# Mutations in a minibinder against the hydroalkoxylation enzyme phnH

The target was the hydroalkoxylation enzyme phnH from Penicillium herquei.

Target sequence: SRPTPPNLEFLFSANLTKGPAYIYDQSDAQIKALQTLTGGIIAGPNFDGTVIGGTALSTRGADGTIRADAHYLIQTSDGANILVTESAAIPYVAVLFDTSSEKYNWLNNVTAWGTPPNLNEINFLEYWQIE

Starting binder sequence: MYSKEELLSALAYMGIFGDFFANTKEDKEKFKEDVEAVENDDEEKIKGVVEHLKKYFGEDALEEIAKLVRNQ

Predicted structure:
Amino acid sequence: SRPTPPNLEFLFSANLTKGPAYIYDQSDAQIKALQTLTGGIIAGPNFDGTVIGGTALSTRGADGTIRADAHYLIQTSDGANILVTESAAIPYVAVLFDTSSEKYNWLNNVTAWGTPPNLNEINFLEYWQIE
Amino acid sequence: MYSKEELLSALAYMGIFGDFFANTKEDKEKFKEDVEAVENDDEEKIKGVVEHLKKYFGEDALEEIAKLVRNQ
């Protein structure tokens, strides 16, 4: 029998602003790129803010698989800094957090799952805390 | 056959993550055309959309996207 799936609780949405992307390796087997992140809007019930910056490293294989690993820094509206680390093997996306803020350091114990996007809000990613 | 919802989700993944791979202006216009075709149930154009998605993601990854949508 299969175990009971974990509960999901809405954590935050992200609308990231992309800067330039740079292909740094390209072959018949795969394409690798560095994507800059120059801004963004973060909204959620327990914190909100903006993205100061970040980068993503991605690989697209000849079989169409896409992996991306990203880091971006959120500055909350009340001035705290939260680093987000994202791991993606499309369509699966998860994020972790790193902050020393006394108010927000509970995030350091959170893993969040990115749900499939739809075209009503493309460029708008929603993340749900795994409980 | 992929459902409308499955195709729109795959197109959304392409839109969100496709820019990483230096999509051209022509690619962006084709994306808009593909979305319109699926939203309007244009059967002939949808055949082209499916072939484009298979070429972009590969058949295995496209099927994984579709399965994730079905299991919601």

All structures and effects here were computed rather than measured, with each outcome reflecting how a predicted interface was rated.

1. Y13F was computed to be unfavorable, so the starting design remained the parent. On binder helix 1, Tyr13 lay against target Ile90, Pro91, Pro116 and Pro117 and hydrogen-bonded to the Pro91 backbone. The mutant could not be placed reliably on the target. Phenylalanine lacks only the hydroxyl, which suggests that this hydrogen bond helped to position the ring.

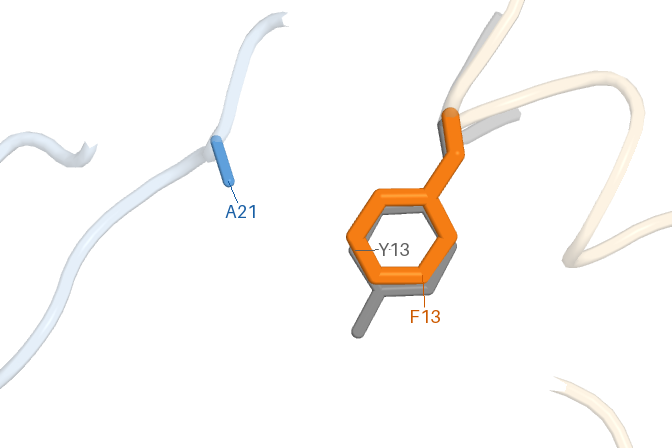
Y13F near target Ala21, with the parent overlaid on the mutant's pose, the old side chain in gray, the new one in orange and the target in blue. Dashes in these pictures mark polar contacts in a single prediction; the text goes by what most predictions agree on, which may be fewer bonds.

2. Y13V was also computed to be unfavorable and was dropped. Its binding mode was uncertain. Valine is hydrophobic, but it is probably too short to span the target prolines as binder Tyr13 did, and its side chain cannot hydrogen-bond.

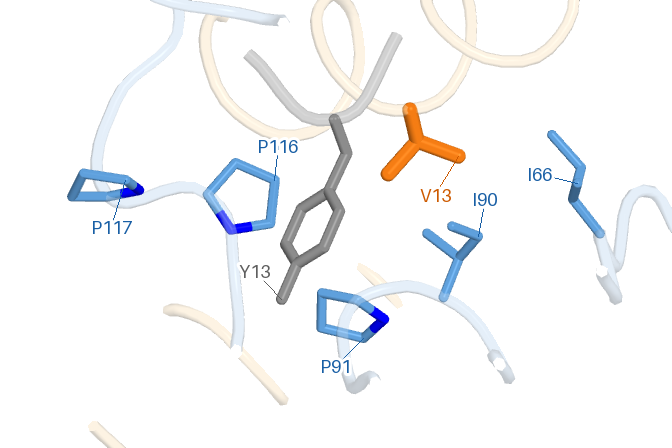
Y13V among target Ile66, Ile90, Pro91, Pro116 and Pro117.

3. The prediction for S9M was unfavorable, and the parent stayed. Ser9, on binder helix 1, had hydrogen-bonded to the backbone of target Pro117. A methionine side chain cannot do that, but without a trustworthy mutant structure it was unclear whether the missing bond was the cause.

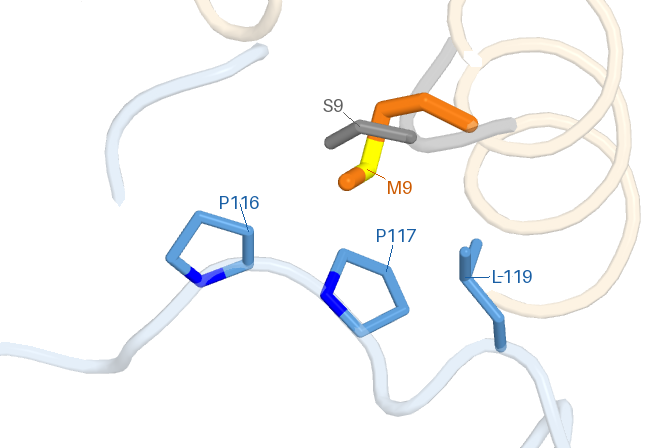
S9M beside target Pro116, Pro117 and Leu119.

4. F57N, on binder helix 3, was computed to be unfavorable and was not kept. Phe57 had rested on target Ile66, whereas the mutant had no well-defined placement. A small polar amide is presumably a poor substitute for a ring covering an aliphatic side chain.

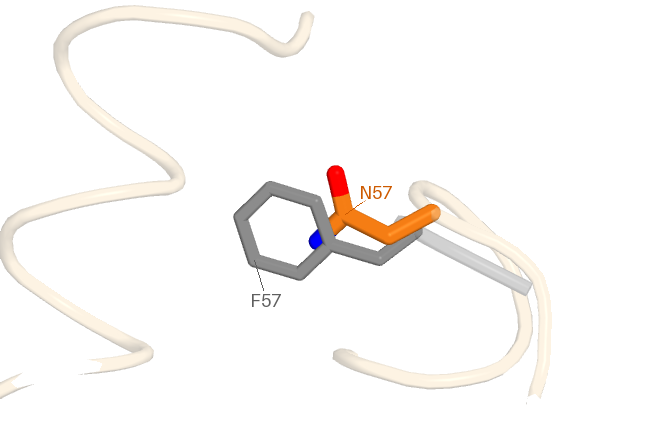
F57N with the parent superimposed on the mutant's pose and no target residue near enough to draw.

5. Y56F was computed to be favorable and became the parent. This residue on binder helix 3 kept its backbone hydrogen bond to target Arg60 and its contact with target Ile66, though it no longer packed against Arg60. The hydroxyl had made no hydrogen bond to the target, so it was plausibly dispensable, but the contacts did not explain the gain.

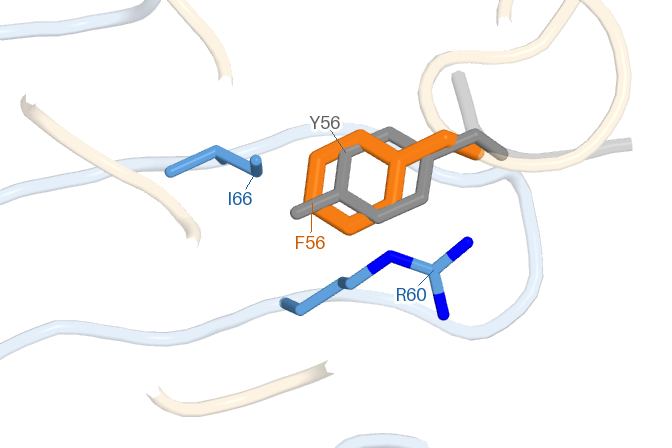
Y56F next to target Arg60 and Ile66.

6. Together, S9D, Y13F and D19L were computed to be strongly unfavorable and were discarded. In this parent, binder Ser9 only grazed target Pro116 and Pro117, while binder Tyr13 bonded to the target's Pro91 backbone and binder Asp19 formed a salt bridge with target Lys18. No dependable complex emerged. Y13F had already been unfavorable alone, but each mutation's share here was unknown.

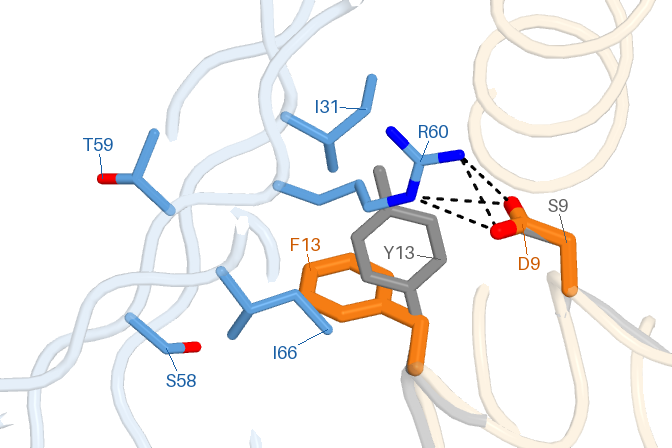
Y13F and S9D, with the parent overlaid on the new pose, near target Ile31, Ser58, Thr59, Arg60 and Ile66.

7. A12W, Y13M and F17M gave a strongly unfavorable prediction, leaving the parent unchanged. These positions on binder helix 1 had formed a largely nonpolar face: Ala12 met target Pro117 and Ile122, Tyr13 sat among the target prolines, and Phe17 touched target Ile90, Val93 and Leu125. The mutant's position was unresolved, so crowding by tryptophan and loss of aromatic packing were only possible explanations.

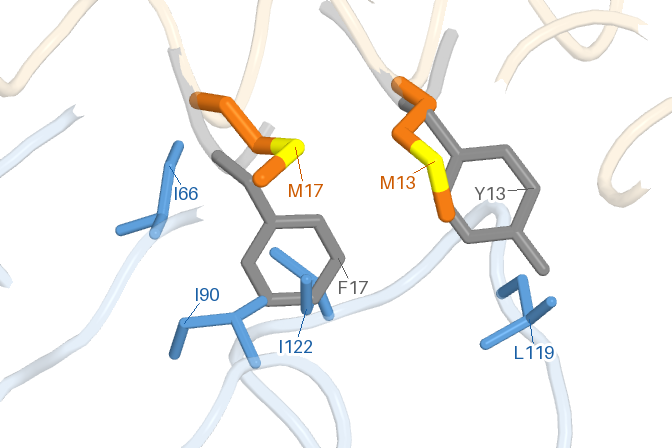
F17M and Y13M, with the parent superimposed on the new pose, near target Ile66, Ile90, Leu119 and Ile122.

8. I16V was computed to be about neutral and was not adopted. On binder helix 1, Val16 kept the backbone hydrogen bond to target Lys18 and the contact with Pro117, but touched target Ile122 in place of Asn123 and Leu125. Other contacts came and went, including the loss of binder Gly15's backbone bond to target Lys18. Either branched side chain seemed to serve.

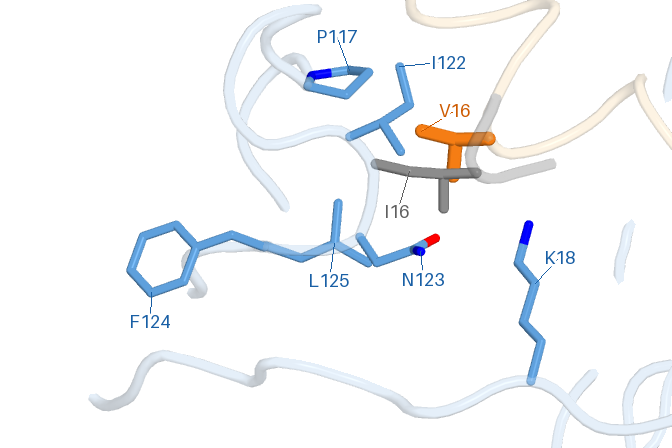
I16V surrounded by target Lys18, Pro117, Ile122, Asn123, Phe124 and Leu125.

9. Q72K made essentially no computed difference, so Gln72 stayed. This C-terminal binder residue had leaned on target Pro116, while lysine only skimmed target Pro116 and Asn118. The salt bridge from binder Asp19 to target Lys18 was among the other contacts lost, suggesting that neither it nor the terminal packing was decisive.

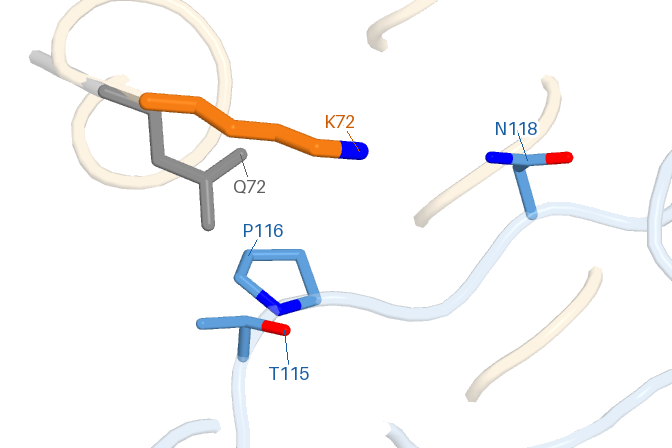
Q72K near target Thr115, Pro116 and Asn118.

10. The combination of A12M, F17V and F21Y was computed to be highly unfavorable and was set aside. Besides changing binder Ala12 and Phe17, it added a hydroxyl to Phe21, farther along helix 1, which had contacted target Ile31, Ser58 and Arg60. The prediction did not settle on a binding mode, and no single mutation could be blamed.

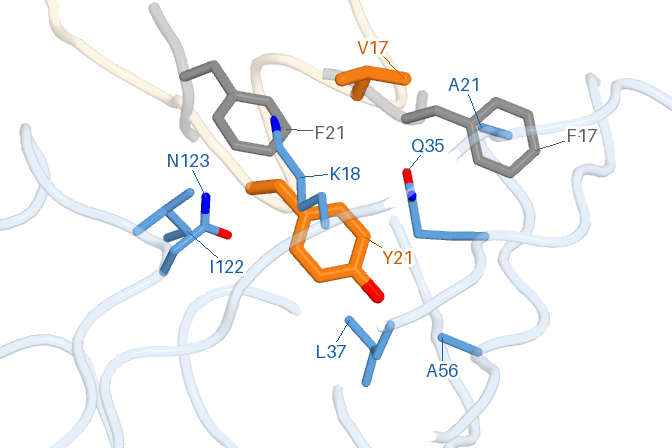
F21Y and F17V, with the parent overlaid on the new pose, near target residues including Lys18, Ala21, Gln35 and Ile122.

11. A12Y, Y13T and F17V were computed to be strongly unfavorable as a set and were not kept. They put a large ring where binder Ala12 had met target Pro117 and Ile122, and removed the rings that lay on target Ile90. The resulting placement was unreliable. Poor shape matching may have contributed, as may the low helix propensity of threonine and valine.

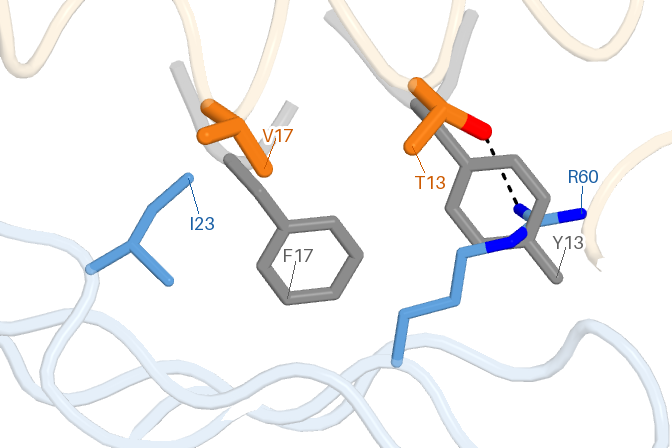
F17V and Y13T, with the parent laid over the new pose, near target Ile23 and Arg60.

12. On its own, A12F was computed to be strongly unfavorable, and alanine was retained. No credible complex was predicted. The methyl group of binder Ala12 already reached target Pro117 and Ile122, so a phenyl ring probably had no room.

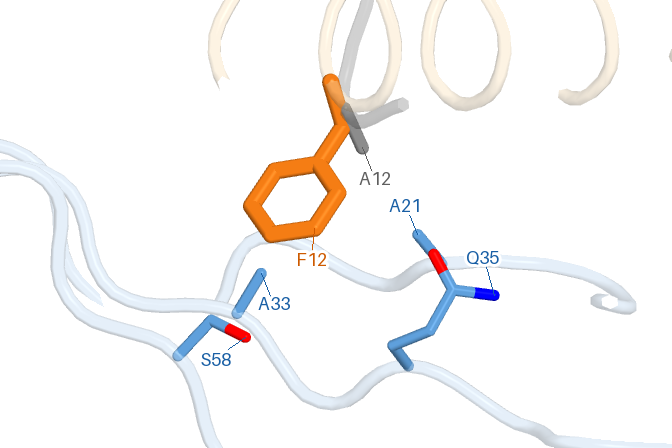
A12F, with the parent superimposed on the new pose, near target Ala21, Ala33, Gln35 and Ser58.

13. The computed effect of A12M was likewise strongly unfavorable, and the parent stood. Even flexible methionine left the binder without a clear placement. Taken with A12F, this pointed to a size limit where helix 1 approached target Pro117.

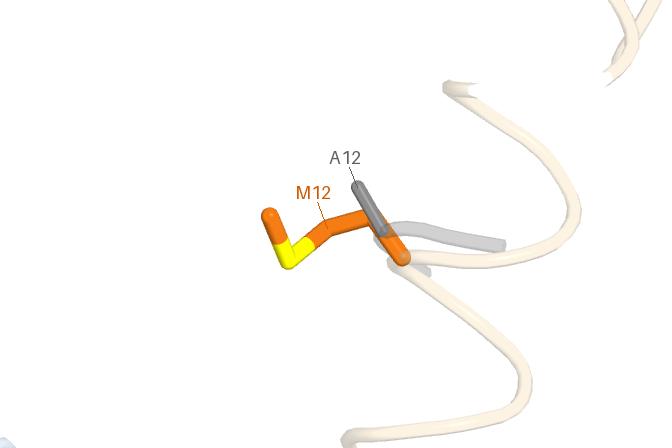
A12M with the parent overlaid on the new pose and no target residue within drawing range.

14. F31Y, on binder helix 2, was computed to be highly unfavorable and was dropped. Phe31 had contacted target Ile122, and the mutant's binding mode was uncertain. A hydroxyl may be costly in these nonpolar surroundings. Simply losing the contact would not explain the result, since it had also disappeared in the neutral rounds 8 and 9.

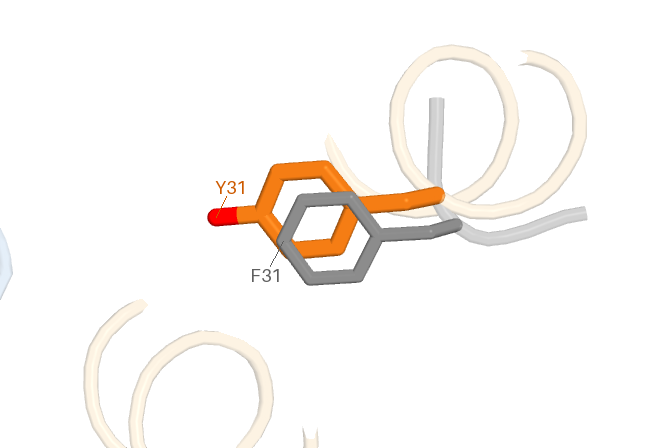
F31Y with the parent laid over the new pose and no target residue close enough to show.

15. S9L, I16H and F20I were together computed to be strongly favorable, and all three passed into the parent. Binder His16 kept isoleucine's backbone bond to target Lys18 and its packing against target Pro117, Asn123 and Leu125, while adding hydrogen bonds to Asn123 and the target's Ile122 backbone. Binder Ile20, also on helix 1, covered target Ala21, Ala33 and Gln35 as phenylalanine had, but no longer reached Ser58. Binder Leu9, like serine, only brushed the target prolines. Among other shifts, binder Phe21 gained target Ile66, and binder Phe31 moved from target Ile122 to Leu119. Histidine's ability to both pack and hydrogen-bond was a plausible contributor, though this round did not isolate it.

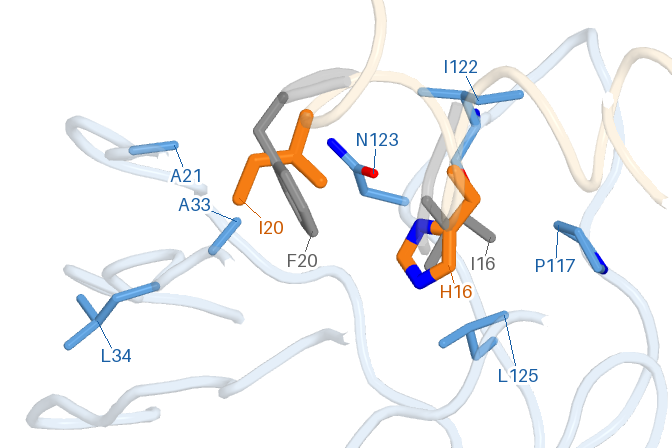
I16H and F20I with target Ala21, Ala33, Leu34, Pro117, Ile122, Asn123 and Leu125.

16. F21R was computed to be strongly unfavorable and was not carried forward. Binder Phe21 had nestled among target Ile31, Ser58, Thr59, Arg60 and Ile66. Arginine gave up that packing and brought a positive charge close to Arg60, and binder Asp19 lost its salt bridge to target Lys18. Repulsion and lost packing probably outweighed the contacts gained elsewhere.

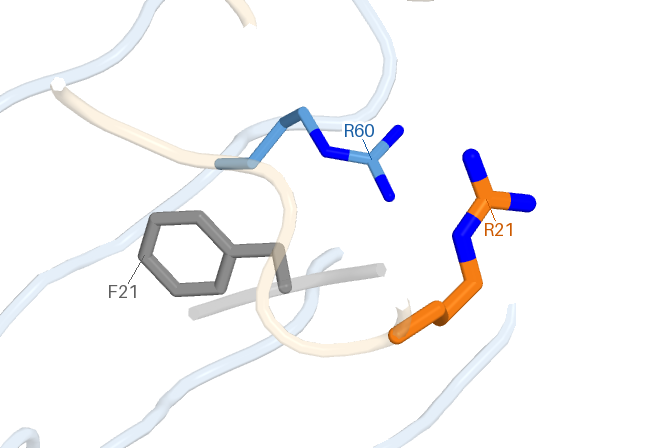
F21R beside target Arg60.

17. For L9N, A12S and H16Y, the computed effect was unfavorable, so the parent was kept. Binder Asn9 packed against target Pro116, and binder Ser12 hydrogen-bonded to the target's Pro117 backbone but lacked alanine's contact with target Asn118. Binder Tyr16 packed broadly and kept the backbone bond to target Lys18, yet lost histidine's hydrogen bonds to target Ile122 and Asn123. That loss may have mattered, although the three effects could not be separated.

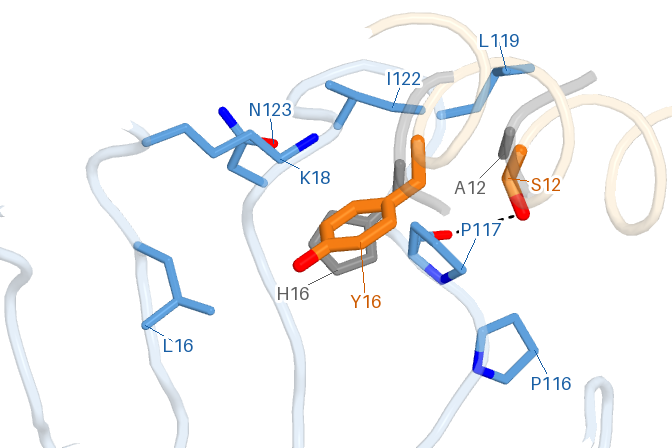
H16Y and A12S among target residues including Lys18, Pro117, Leu119, Ile122 and Asn123.

18. L9E, F17Y and A61T were computed to be favorable as a group and were kept. Binder Glu9 packed against target Pro116, which leucine had hardly reached. Binder Tyr17 retained phenylalanine's contacts with target Ile90, Val93 and Pro117. Thr61, on binder helix 4, made only glancing contact with target Gly64, Thr65 and Ile90, much as alanine had with target Ile90 and Pro91. Binder Leu68 also gained target Tyr92. The added packing may have helped, but no one mutation could take the credit.

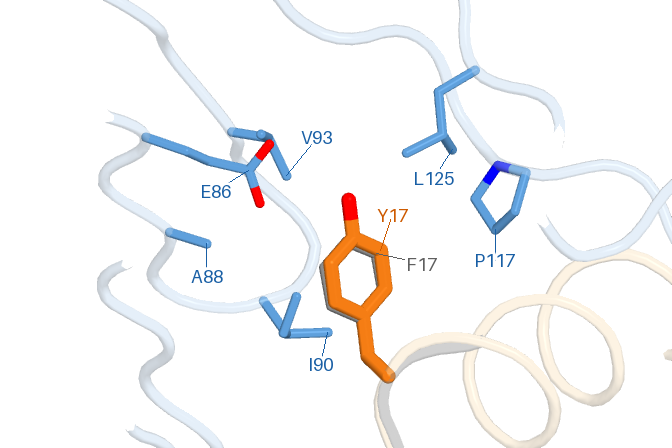
F17Y with target Glu86, Ala88, Ile90, Val93, Pro117 and Leu125.

The round 18 design ranked best overall. It differed from the start by S9E, I16H, F17Y, F20I, Y56F and A61T and was computed to be far more favorable, with a confidently predicted interface.

Final binder sequence: MYSKEELLEALAYMGHYGDIFANTKEDKEKFKEDVEAVENDDEEKIKGVVEHLKKFFGEDTLEEIAKLVRNQ

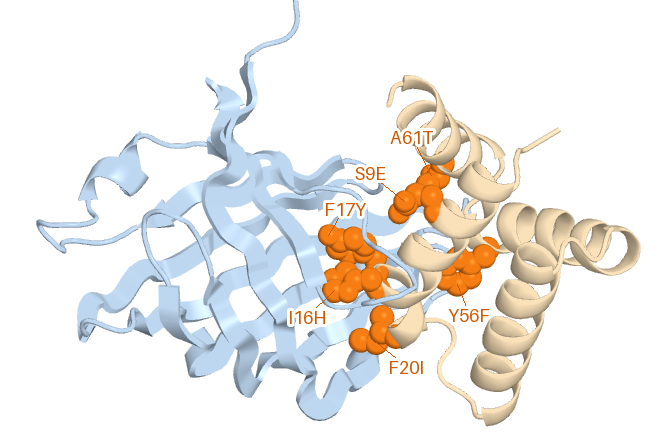
The whole final complex, with the target in pale blue, the binder in pale orange and the side chains that differ from the start as orange spheres.

The predictions favored a binder whose helix 1 carried most of the interface. Position 12 suited a small residue, alanine, close against target Pro117. Position 13 called for tyrosine, with its ring among the target prolines and a hydrogen bond to the target's Pro91 backbone. The best designs had histidine at 16, bonding to target Ile122 and Asn123, an aromatic ring at 17 against target Ile90 and Val93, and isoleucine at 20 over target Ala21 and Ala33, although those choices were tested only in combinations. Position 21 favored phenylalanine over arginine beside target Ile31, Arg60 and Ile66.

Around that helix, the predictions favored nonpolar support from binder Phe31 against target Leu119 and from binder Phe56 and Phe57 against target Ile66. Binder Glu64, Ile65 and Leu68 covered the target's Pro91 and Tyr92 patch but were never varied. The changes to avoid, by these predictions, were bulk at binder position 12, loss of the hydroxyl at 13, a positive charge at 21, an added hydroxyl at 31 and a small polar side chain at 57.